The target is a DUF4160 domain-containing protein from Burkholderiales.

Target sequence: MKPKIAWVILNMPAVLPPFRAWRIVIYPNDHRPPHVHVLGVEEHARFELLCDLARVKLYSQKGFTLQQLRQLAAYLTRHIGQLCQQWENIHG

Starting antibody Fv, numbered sequentially along each chain: VH: QVQLVQSGAEVKKPGASVKLSCKASGYTLTDFALNWVRQAPGQGLEWIGRINVKARKTSYAQKFQGRATLTADESTSTAYMELSSLRSEDTAVYFCARIAAGLFGYYSDYWGQGTLVTVSS VL: DIQMTQSPSSLSASVGDRVTITCRASQSVGYDLNWYQQKPGKAPKLLIYASKELESGVPSRFSGSGSGTDFTLTISSLQPEDFATYYCQQNRYTPTTFGQGTKVEIK

Here is the predicted structure of the unmutated complex.
């Protein structure tokens, strides 16, 4: 019996400490290009990991302000090496 | 003020190699990746490759794989592009360009002045 | 490789005219489309990135639109300094590729 989607999501470890109340996760079943999800109660963003540039870019979002997205991008960029390694550990 | 200053024009024969330089000032070379782009006379822009010095990663267009080599010297704040086995169709102006990223994407924000390489028999 | 086709290849216009340049990708590149301006003997200069994001210091008469395969650069009121060649660039896929250019000339 496969775990329910909700159970799998709740039991996946975050790849970074939360930024404020928003969780940073990499799903094991996601497709390339490398990216992370940022999850809040009503918010969702996907940031592509530009690992060869050591930067991120916003791929999609709902519920965030522009300033929040800039702050998230800065946070993710500070940790880009770790995020890229974790992506490769999961999907490599 | 950010500036990329490229080496002077070169005249080469077919089969030779050329090594071009791109000296960065006004920023720390390792903080940004660099594109190399060429433009044959009267033609459009063609991407050669990019280098991220800090990550020690290069990427090349398939056409230049094995002929182009991108390097950098942090101590002199200078990036280099070497192109081997030159042919007349390699005659072009060669640009280096800094890669910056915004929230929504990345782009080349500062460009060198270009170096003309002429390959003639 | 993604082929980028610009239209028109060249155009003649007068100061004050509205100029529209299009760029078509051979497959979807999302919003990952940049516009550069190049004057003779000079390096390209970034105008717009991510389809519609105006670079700092670029006059507001320049604007970009589109997503997927079809993109537009618009100059709302052409100025003497705008006579140049314009290039689109997709950077969703490696190798990044440029359109063939659109030359804007003085009528």
């Amino acid at each position: 019996m496969k775990p329910k989607i909700a159970w799998v999501i709740l039991n996946m470890p975050a790849v970074l400490p939360p930024f404020r109340a928003w969780r940073i996760v990499i799903y094991p079943n996601d497709h390339r290009p490398p990216h992370v999800h940022v999850l809040g109660v009503e918010e969702h963003a996907r940031f592509e990991l530009l690992c060869d540039l050591a930067r991120v870019k916003l791929y999609s979002q709902k519920g965030f302000t522009l300033q929040q997205l800039r702050q998230l991008a800065a946070y993710l960029t500070r940790h880009i090496g770790q995020l890229c390694q974790q992506w490769e550990n999961i999907h490599g | 003020q950010v500036q990329l200053v490229q080496s002077g024009a070169e005249v080469k024969k077919p089969g030779a190699s050329v090594k071009l330089s791109c000296k960065a000032s006004g920023y720390t070379l390792t903080d940004f990746a660099l594109n190399w782009v060429r433009q044959a006379p009267g033609q459009g822009l063609e991407w050669i490759g990019r280098i991220n010095v800090k990550a020690r990663k290069t990427s090349y267009a398939q056409k230049f794989q094995g002929r182009a080599t991108l390097t950098a010297d942090e101590s002199t704040s200078t990036a280099y592009m070497e192109l081997s086995s030159l042919r007349s169709e390699d005659t072009a102006v060669y640009f280096c360009a800094r890669i910056a990223a915004g929230l929504f994407g990345y782009y080349s924000d500062y460009w060198g002045q270009g170096t003309l390489v002429t390959v003639s028999s | 490789d993604i082929q980028m086709t610009q239209s028109p290849s060249s155009l003649s216009a007068s100061v004050g005219d509205r100029v529209t340049i299009t760029c078509r990708a051979s497959q979807s590149v999302g919003y990952d489309l940049n516009w550069y301006q190049q004057k003779p003997g000079k390096a390209p200069k970034l105008l717009i990135y991510a389809s519609k994001e105006l670079e700092s210091g670029v006059p507001s008469r320049f604007s970009g639109s589109g997503s997927g395969t079809d993109f537009t650069l618009t100059i709302s009121s052409l100025q003497p300094e705008d006579f140049a060649t314009y290039y689109c660039q997709q950077n969703r896929y490696t190798p990044t590729t440029f359109g063939q250019g659109t030359k804007v000339e003085i009528k």

All structures and outcomes described here come from computation, and no affinity has been measured.

## Round 1: Heavy-chain L103Y

The heavy-chain mutation L103Y, in CDR-H3, is predicted to be very harmful. The original leucine forms a backbone-to-backbone hydrogen bond with target L58, on a strand, and lies against both L58 and the helical L69. With tyrosine, the complex cannot be modelled reliably. A rigid ring with a polar tip may fit this hydrophobic site poorly.

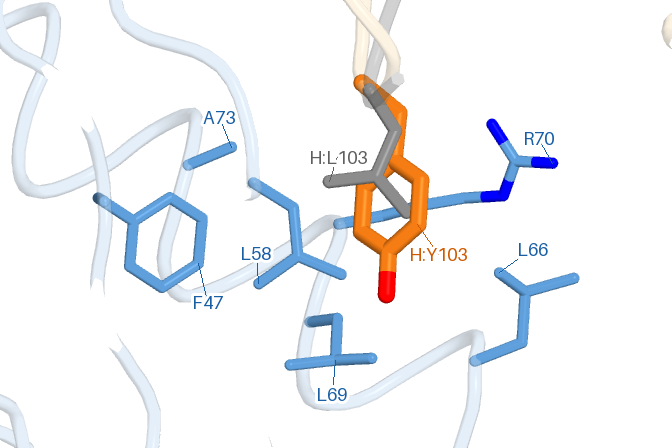
Heavy-chain L103Y is overlaid on the earlier pose near target L58 and L69, with the old side chain gray, the new one orange and target residues blue. Throughout, dashed lines are the polar contacts of just the one model drawn; the text counts only contacts that most of the models share.

## Round 2: Heavy-chain L103E

Glutamate at the same position, heavy-chain L103E, is also predicted to do severe harm, and the binding pose is again uncertain. Burying a charge between target L58 and L69 would be costly. Together, the two substitutions suggest that this site prefers a nonpolar side chain of about leucine's size.

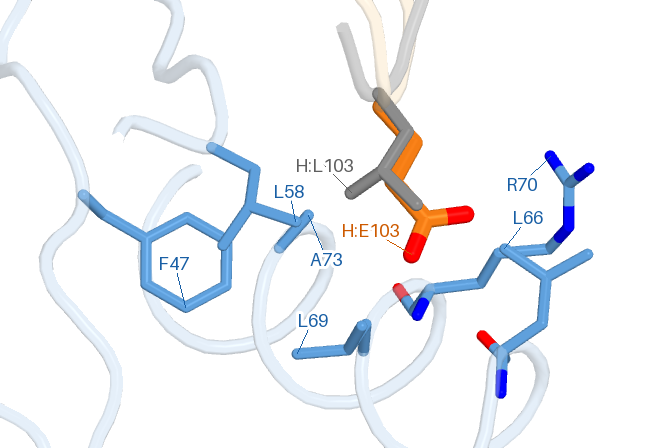
Heavy-chain L103E is overlaid on the earlier pose near target L58 and L69.

## Round 3: Heavy-chain A101F

Heavy-chain A101F, in CDR-H3, is predicted to be helpful. Alanine reaches only target R55, whereas phenylalanine also meets target L53. The added nonpolar surface apparently outweighs the loss of heavy-chain I99's contact with L53 and of heavy-chain N52's hydrogen bond to the target D52 backbone. The mutation is carried forward.

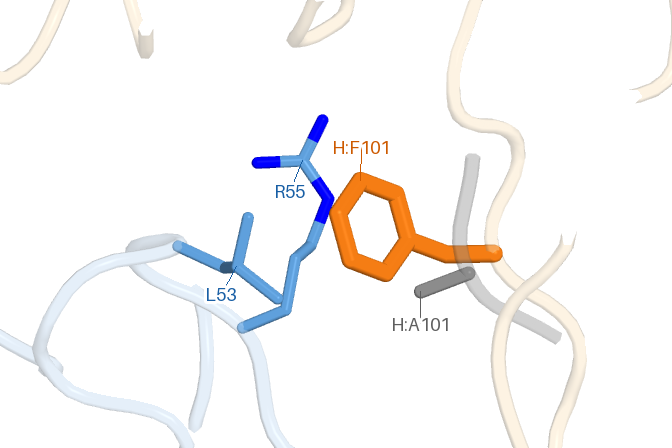
Heavy-chain A101F is shown with target L53 and R55.

## Round 4: Heavy-chain F101I and light-chain R92N

Combining heavy-chain F101I with light-chain R92N is predicted to be harmful relative to the best design so far. Isoleucine still touches target L53 and R55. In CDR-L3, asparagine gives up arginine's salt bridge with target E48, but replaces a like-charge approach to target K57 with a hydrogen bond and rests against target Y59.

Elsewhere, heavy-chain N52 regains its bond to target D52, and light-chain D32 and Y93 settle against target K57 and P33, respectively. Heavy-chain D31 loses its hydrogen bond to target R55. The missing ring or salt bridge could explain the decline, but the mutations' effects cannot be separated.

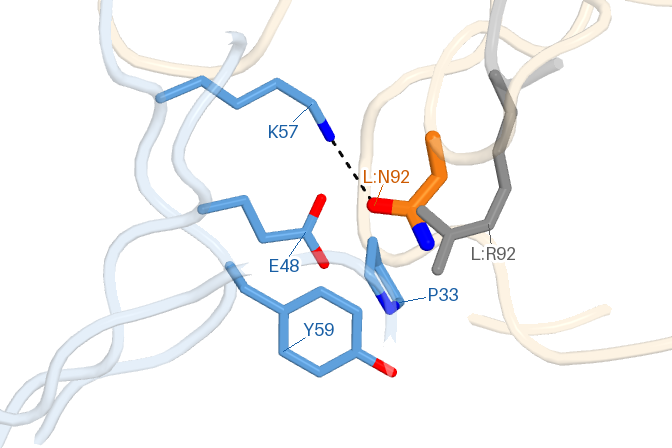
Light-chain R92N is shown with target P33, E48, K57 and Y59.

## Round 5: Heavy-chain D31G

In CDR-H1, heavy-chain D31G is predicted to be harmless, with no clear gain. This residue hydrogen-bonds to target R55 through its own backbone, and glycine does the same, so the acidic side chain seems dispensable. The best design so far keeps D31.

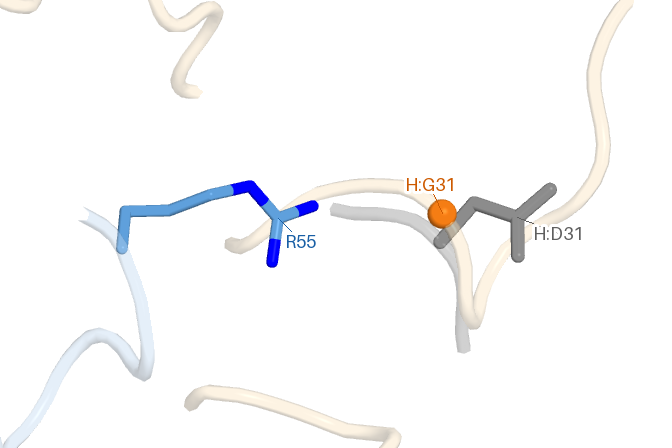
Heavy-chain D31G is shown with target R55.

## Round 6: Heavy-chain N52G and light-chain D32Y

Heavy-chain N52G and light-chain D32Y together are predicted to be very harmful. In the best design so far, N52 in CDR-H2 hydrogen-bonds to the target L53 backbone, while D32 in CDR-L1 forms a salt bridge with target K57, despite lying near the acidic target E48. The variant yields no dependable pose. Glycine cannot supply a side-chain hydrogen bond, nor tyrosine a salt bridge, and either loss could be responsible.

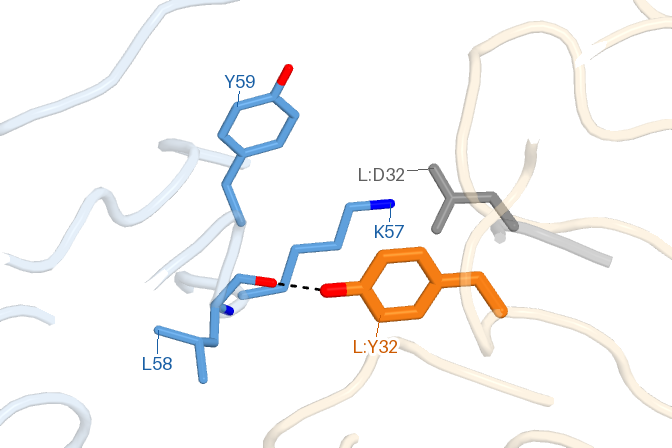
Light-chain D32Y is shown with target K57, L58 and Y59.

## Round 7: Heavy-chain N52V

Heavy-chain N52V is predicted to be helpful. Valine exchanges asparagine's hydrogen bond to the target L53 backbone for nonpolar contact with the same residue. The bond is therefore not essential, and a small hydrophobic group appears to suit this helical leucine better. V52 joins F101 in the best design so far.

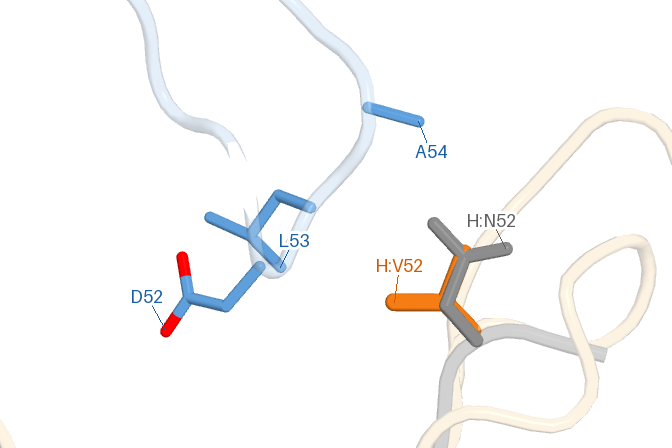
Heavy-chain N52V is shown with target D52, L53 and A54.

## Round 8: Heavy-chain R56G

The prediction for heavy-chain R56G is neutral. Although the position lies in CDR-H2, neither arginine nor glycine makes a persistent contact with the target, which probably explains why the side chain can go. The mutation is not retained.

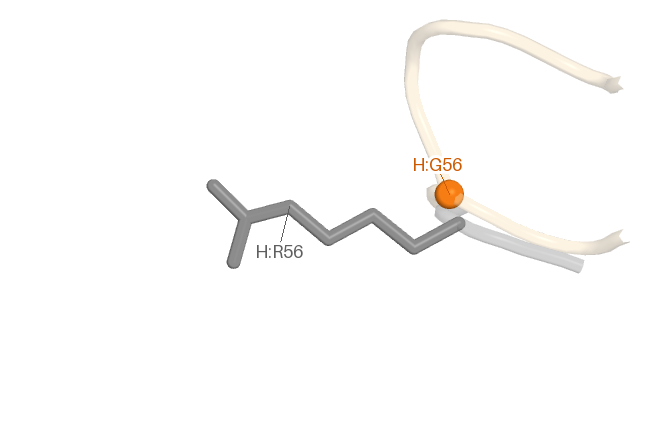
Heavy-chain R56G is shown with no target residue close enough to draw.

## Round 9: Heavy-chain G105Q

Heavy-chain G105Q, in CDR-H3, is predicted to be highly harmful. Both glycine and glutamine only graze target K57, so the contacts do not explain the result. Glycine may permit a loop conformation or close fit that a larger residue disturbs.

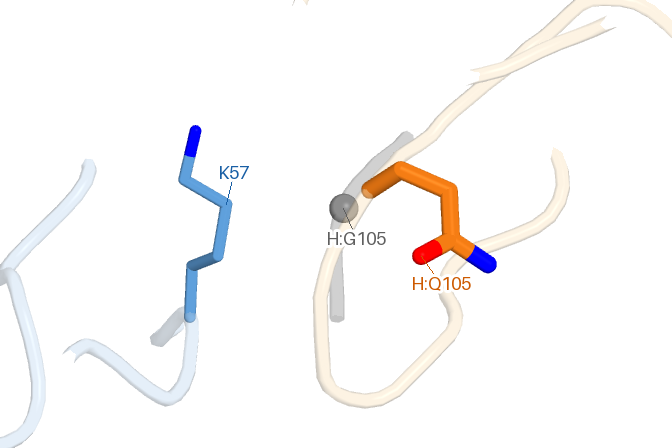
Heavy-chain G105Q is shown with target K57.

## Round 10: Heavy-chain R50G

Severe harm is predicted for heavy-chain R50G, in CDR-H2. Arginine forms a salt bridge with target D52 and lies against target L53, complementing both the charged and the nonpolar parts of this helix. Glycine can do neither, which plausibly explains why the variant has no reliable pose.

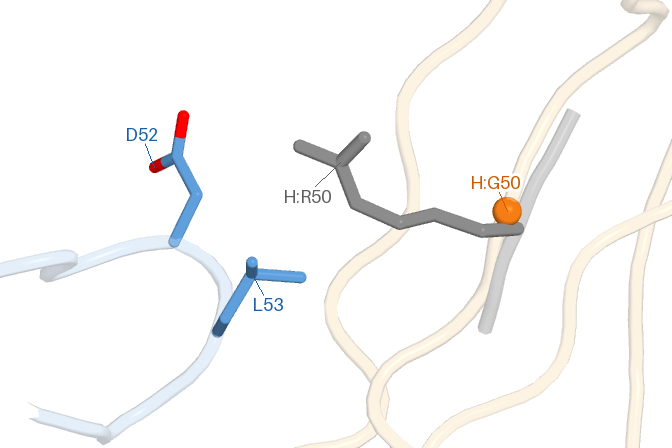
Heavy-chain R50G is shown with target D52 and L53.

## Round 11: Heavy-chain F32K and G105Q

The heavy-chain pair F32K and G105Q is predicted to be very harmful. Position 32, in CDR-H1, only brushes target R55 before and after, and position 105 remains marginal to target K57. Since G105Q alone carries a large penalty, the round says little about F32K.

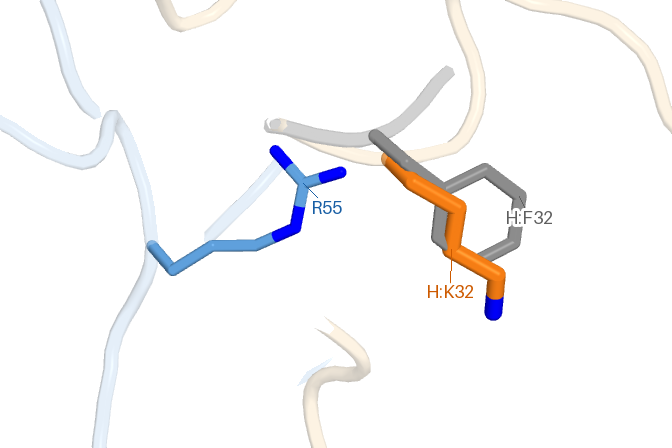
Heavy-chain F32K is shown with target R55.

## Round 12: Heavy-chain F101V and light-chain L33V

Introducing heavy-chain F101V with light-chain L33V is predicted to be harmful. Valine at 101 keeps the contact with target R55 but no longer reaches target L53, and heavy-chain R50 also loses touch with L53. Light-chain position 33, in CDR-L1, has no lasting target contact in either form. Reduced coverage of L53 is a plausible cause, although an indirect effect of L33V cannot be excluded.

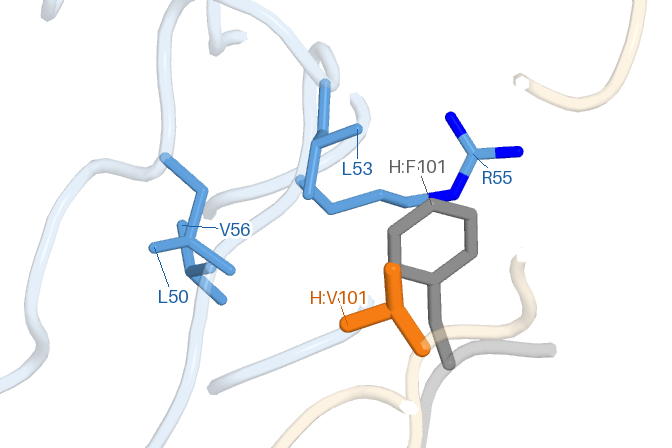
Heavy-chain F101V is shown with target L50, L53, R55 and V56.

## Round 13: Heavy-chain G105L

For heavy-chain G105L, the predicted harm is large. Glycine has only a glancing contact with target K57, yet with leucine the binder cannot be placed with confidence. Because polar and nonpolar replacements both fare badly, the constraint is probably space or backbone geometry.

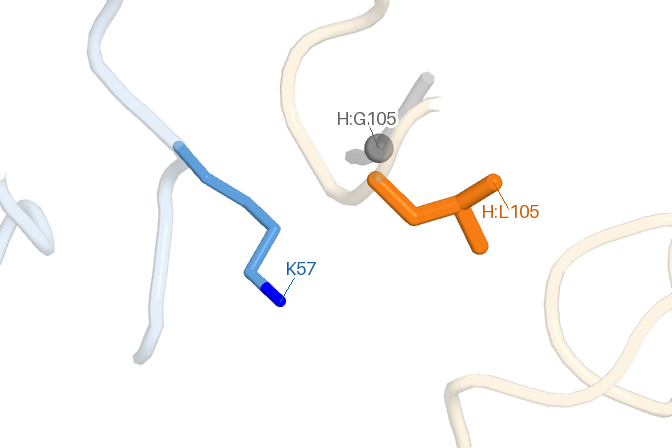
Heavy-chain G105L is shown with target K57.

## Round 14: Light-chain K52S

Light-chain K52S, in CDR-L2, is predicted to be harmless but brings no benefit. Neither lysine nor serine engages the target consistently, so the charge here appears to matter little. K52 stays.

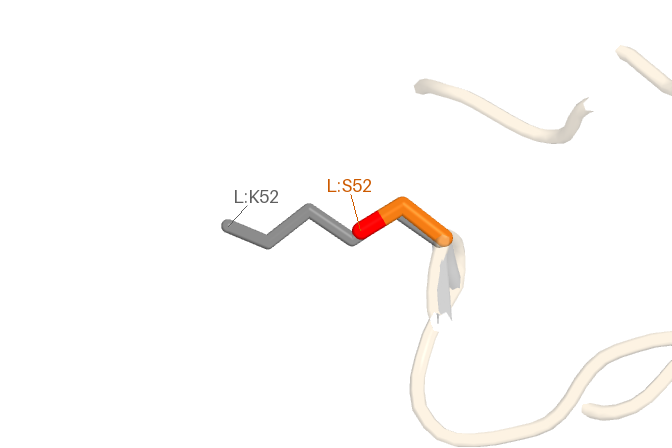
Light-chain K52S is shown with no target residue close enough to draw.

## Round 15: Heavy-chain K57R

Heavy-chain K57R, in CDR-H2, is predicted to make little difference. Lysine rests against target D52, and arginine preserves that contact while adding hydrogen bonds to the backbone of target C51 and D52. Such bonds may merely replace bonds to water. The best design so far is unchanged.

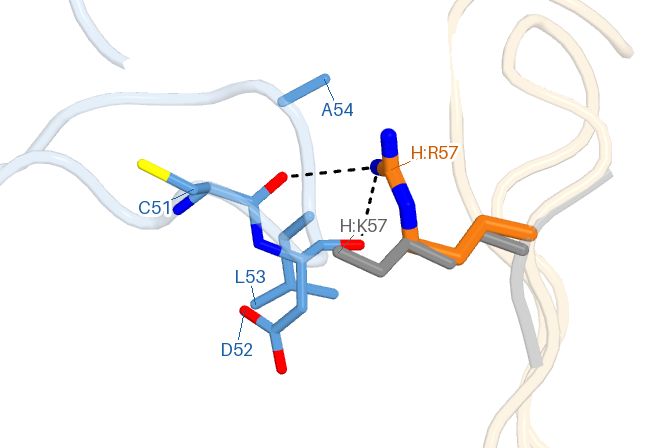
Heavy-chain K57R is shown with target C51, D52, L53 and A54.

## Round 16: Heavy-chain K57R and light-chain T94L

Pairing heavy-chain K57R with light-chain T94L is predicted to be helpful. Arginine keeps lysine's contact with target D52 and adds a hydrogen bond to its backbone. In CDR-L3, leucine only skims D52, as threonine does. Since K57R alone is neutral, the gain appears to require T94L, by itself or in concert with arginine, though its contacts do not show why. Both mutations are retained.

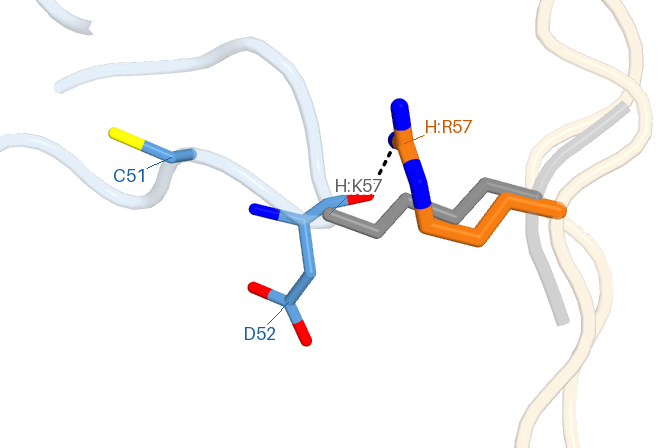
Heavy-chain K57R is shown with target C51 and D52.

## What the predictions favor

The best design overall carries heavy-chain N52V, K57R and A101F and light-chain T94L. It is predicted to be far better than the starting antibody, and its interface is modelled with confidence.

Final sequence: VH: QVQLVQSGAEVKKPGASVKLSCKASGYTLTDFALNWVRQAPGQGLEWIGRIVVKARRTSYAQKFQGRATLTADESTSTAYMELSSLRSEDTAVYFCARIAFGLFGYYSDYWGQGTLVTVSS VL: DIQMTQSPSSLSASVGDRVTITCRASQSVGYDLNWYQQKPGKAPKLLIYASKELESGVPSRFSGSGSGTDFTLTISSLQPEDFATYYCQQNRYLPTTFGQGTKVEIK

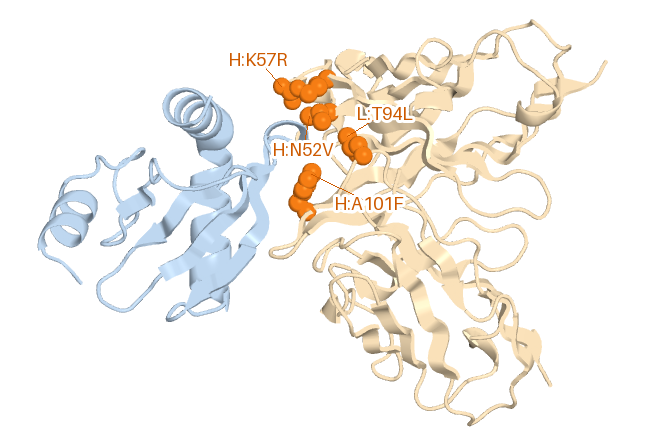
The final complex is shown with the target pale blue, the binder pale orange and the side chains that differ from the start as orange spheres.

The predictions favor nonpolar coverage of two target patches. Around target L53, heavy-chain V52 supplies a small hydrophobic group, F101 a ring that extends to target R55, and Y106 a ring that also meets target L50. At target L58 and L69, heavy-chain L103 provides an aliphatic side chain and a backbone hydrogen bond to L58, with F104 also resting against L58.

Complementary charges accompany these patches. Heavy-chain R50 pairs with target D52, light-chain D32 with target K57, and light-chain R92 with target E48, although only R50 is tested alone. Near target D52, heavy-chain R57 and light-chain L94 are favored as a pair. Heavy-chain positions 31 and 56 and light-chain position 52 tolerate the smaller residues tried.

The changes to avoid are tyrosine or glutamate at heavy-chain 103, loss of the arginine at heavy-chain 50 and, more tentatively, a smaller residue at heavy-chain 101. Heavy-chain 105 is best left as glycine, despite its minimal contact with the target.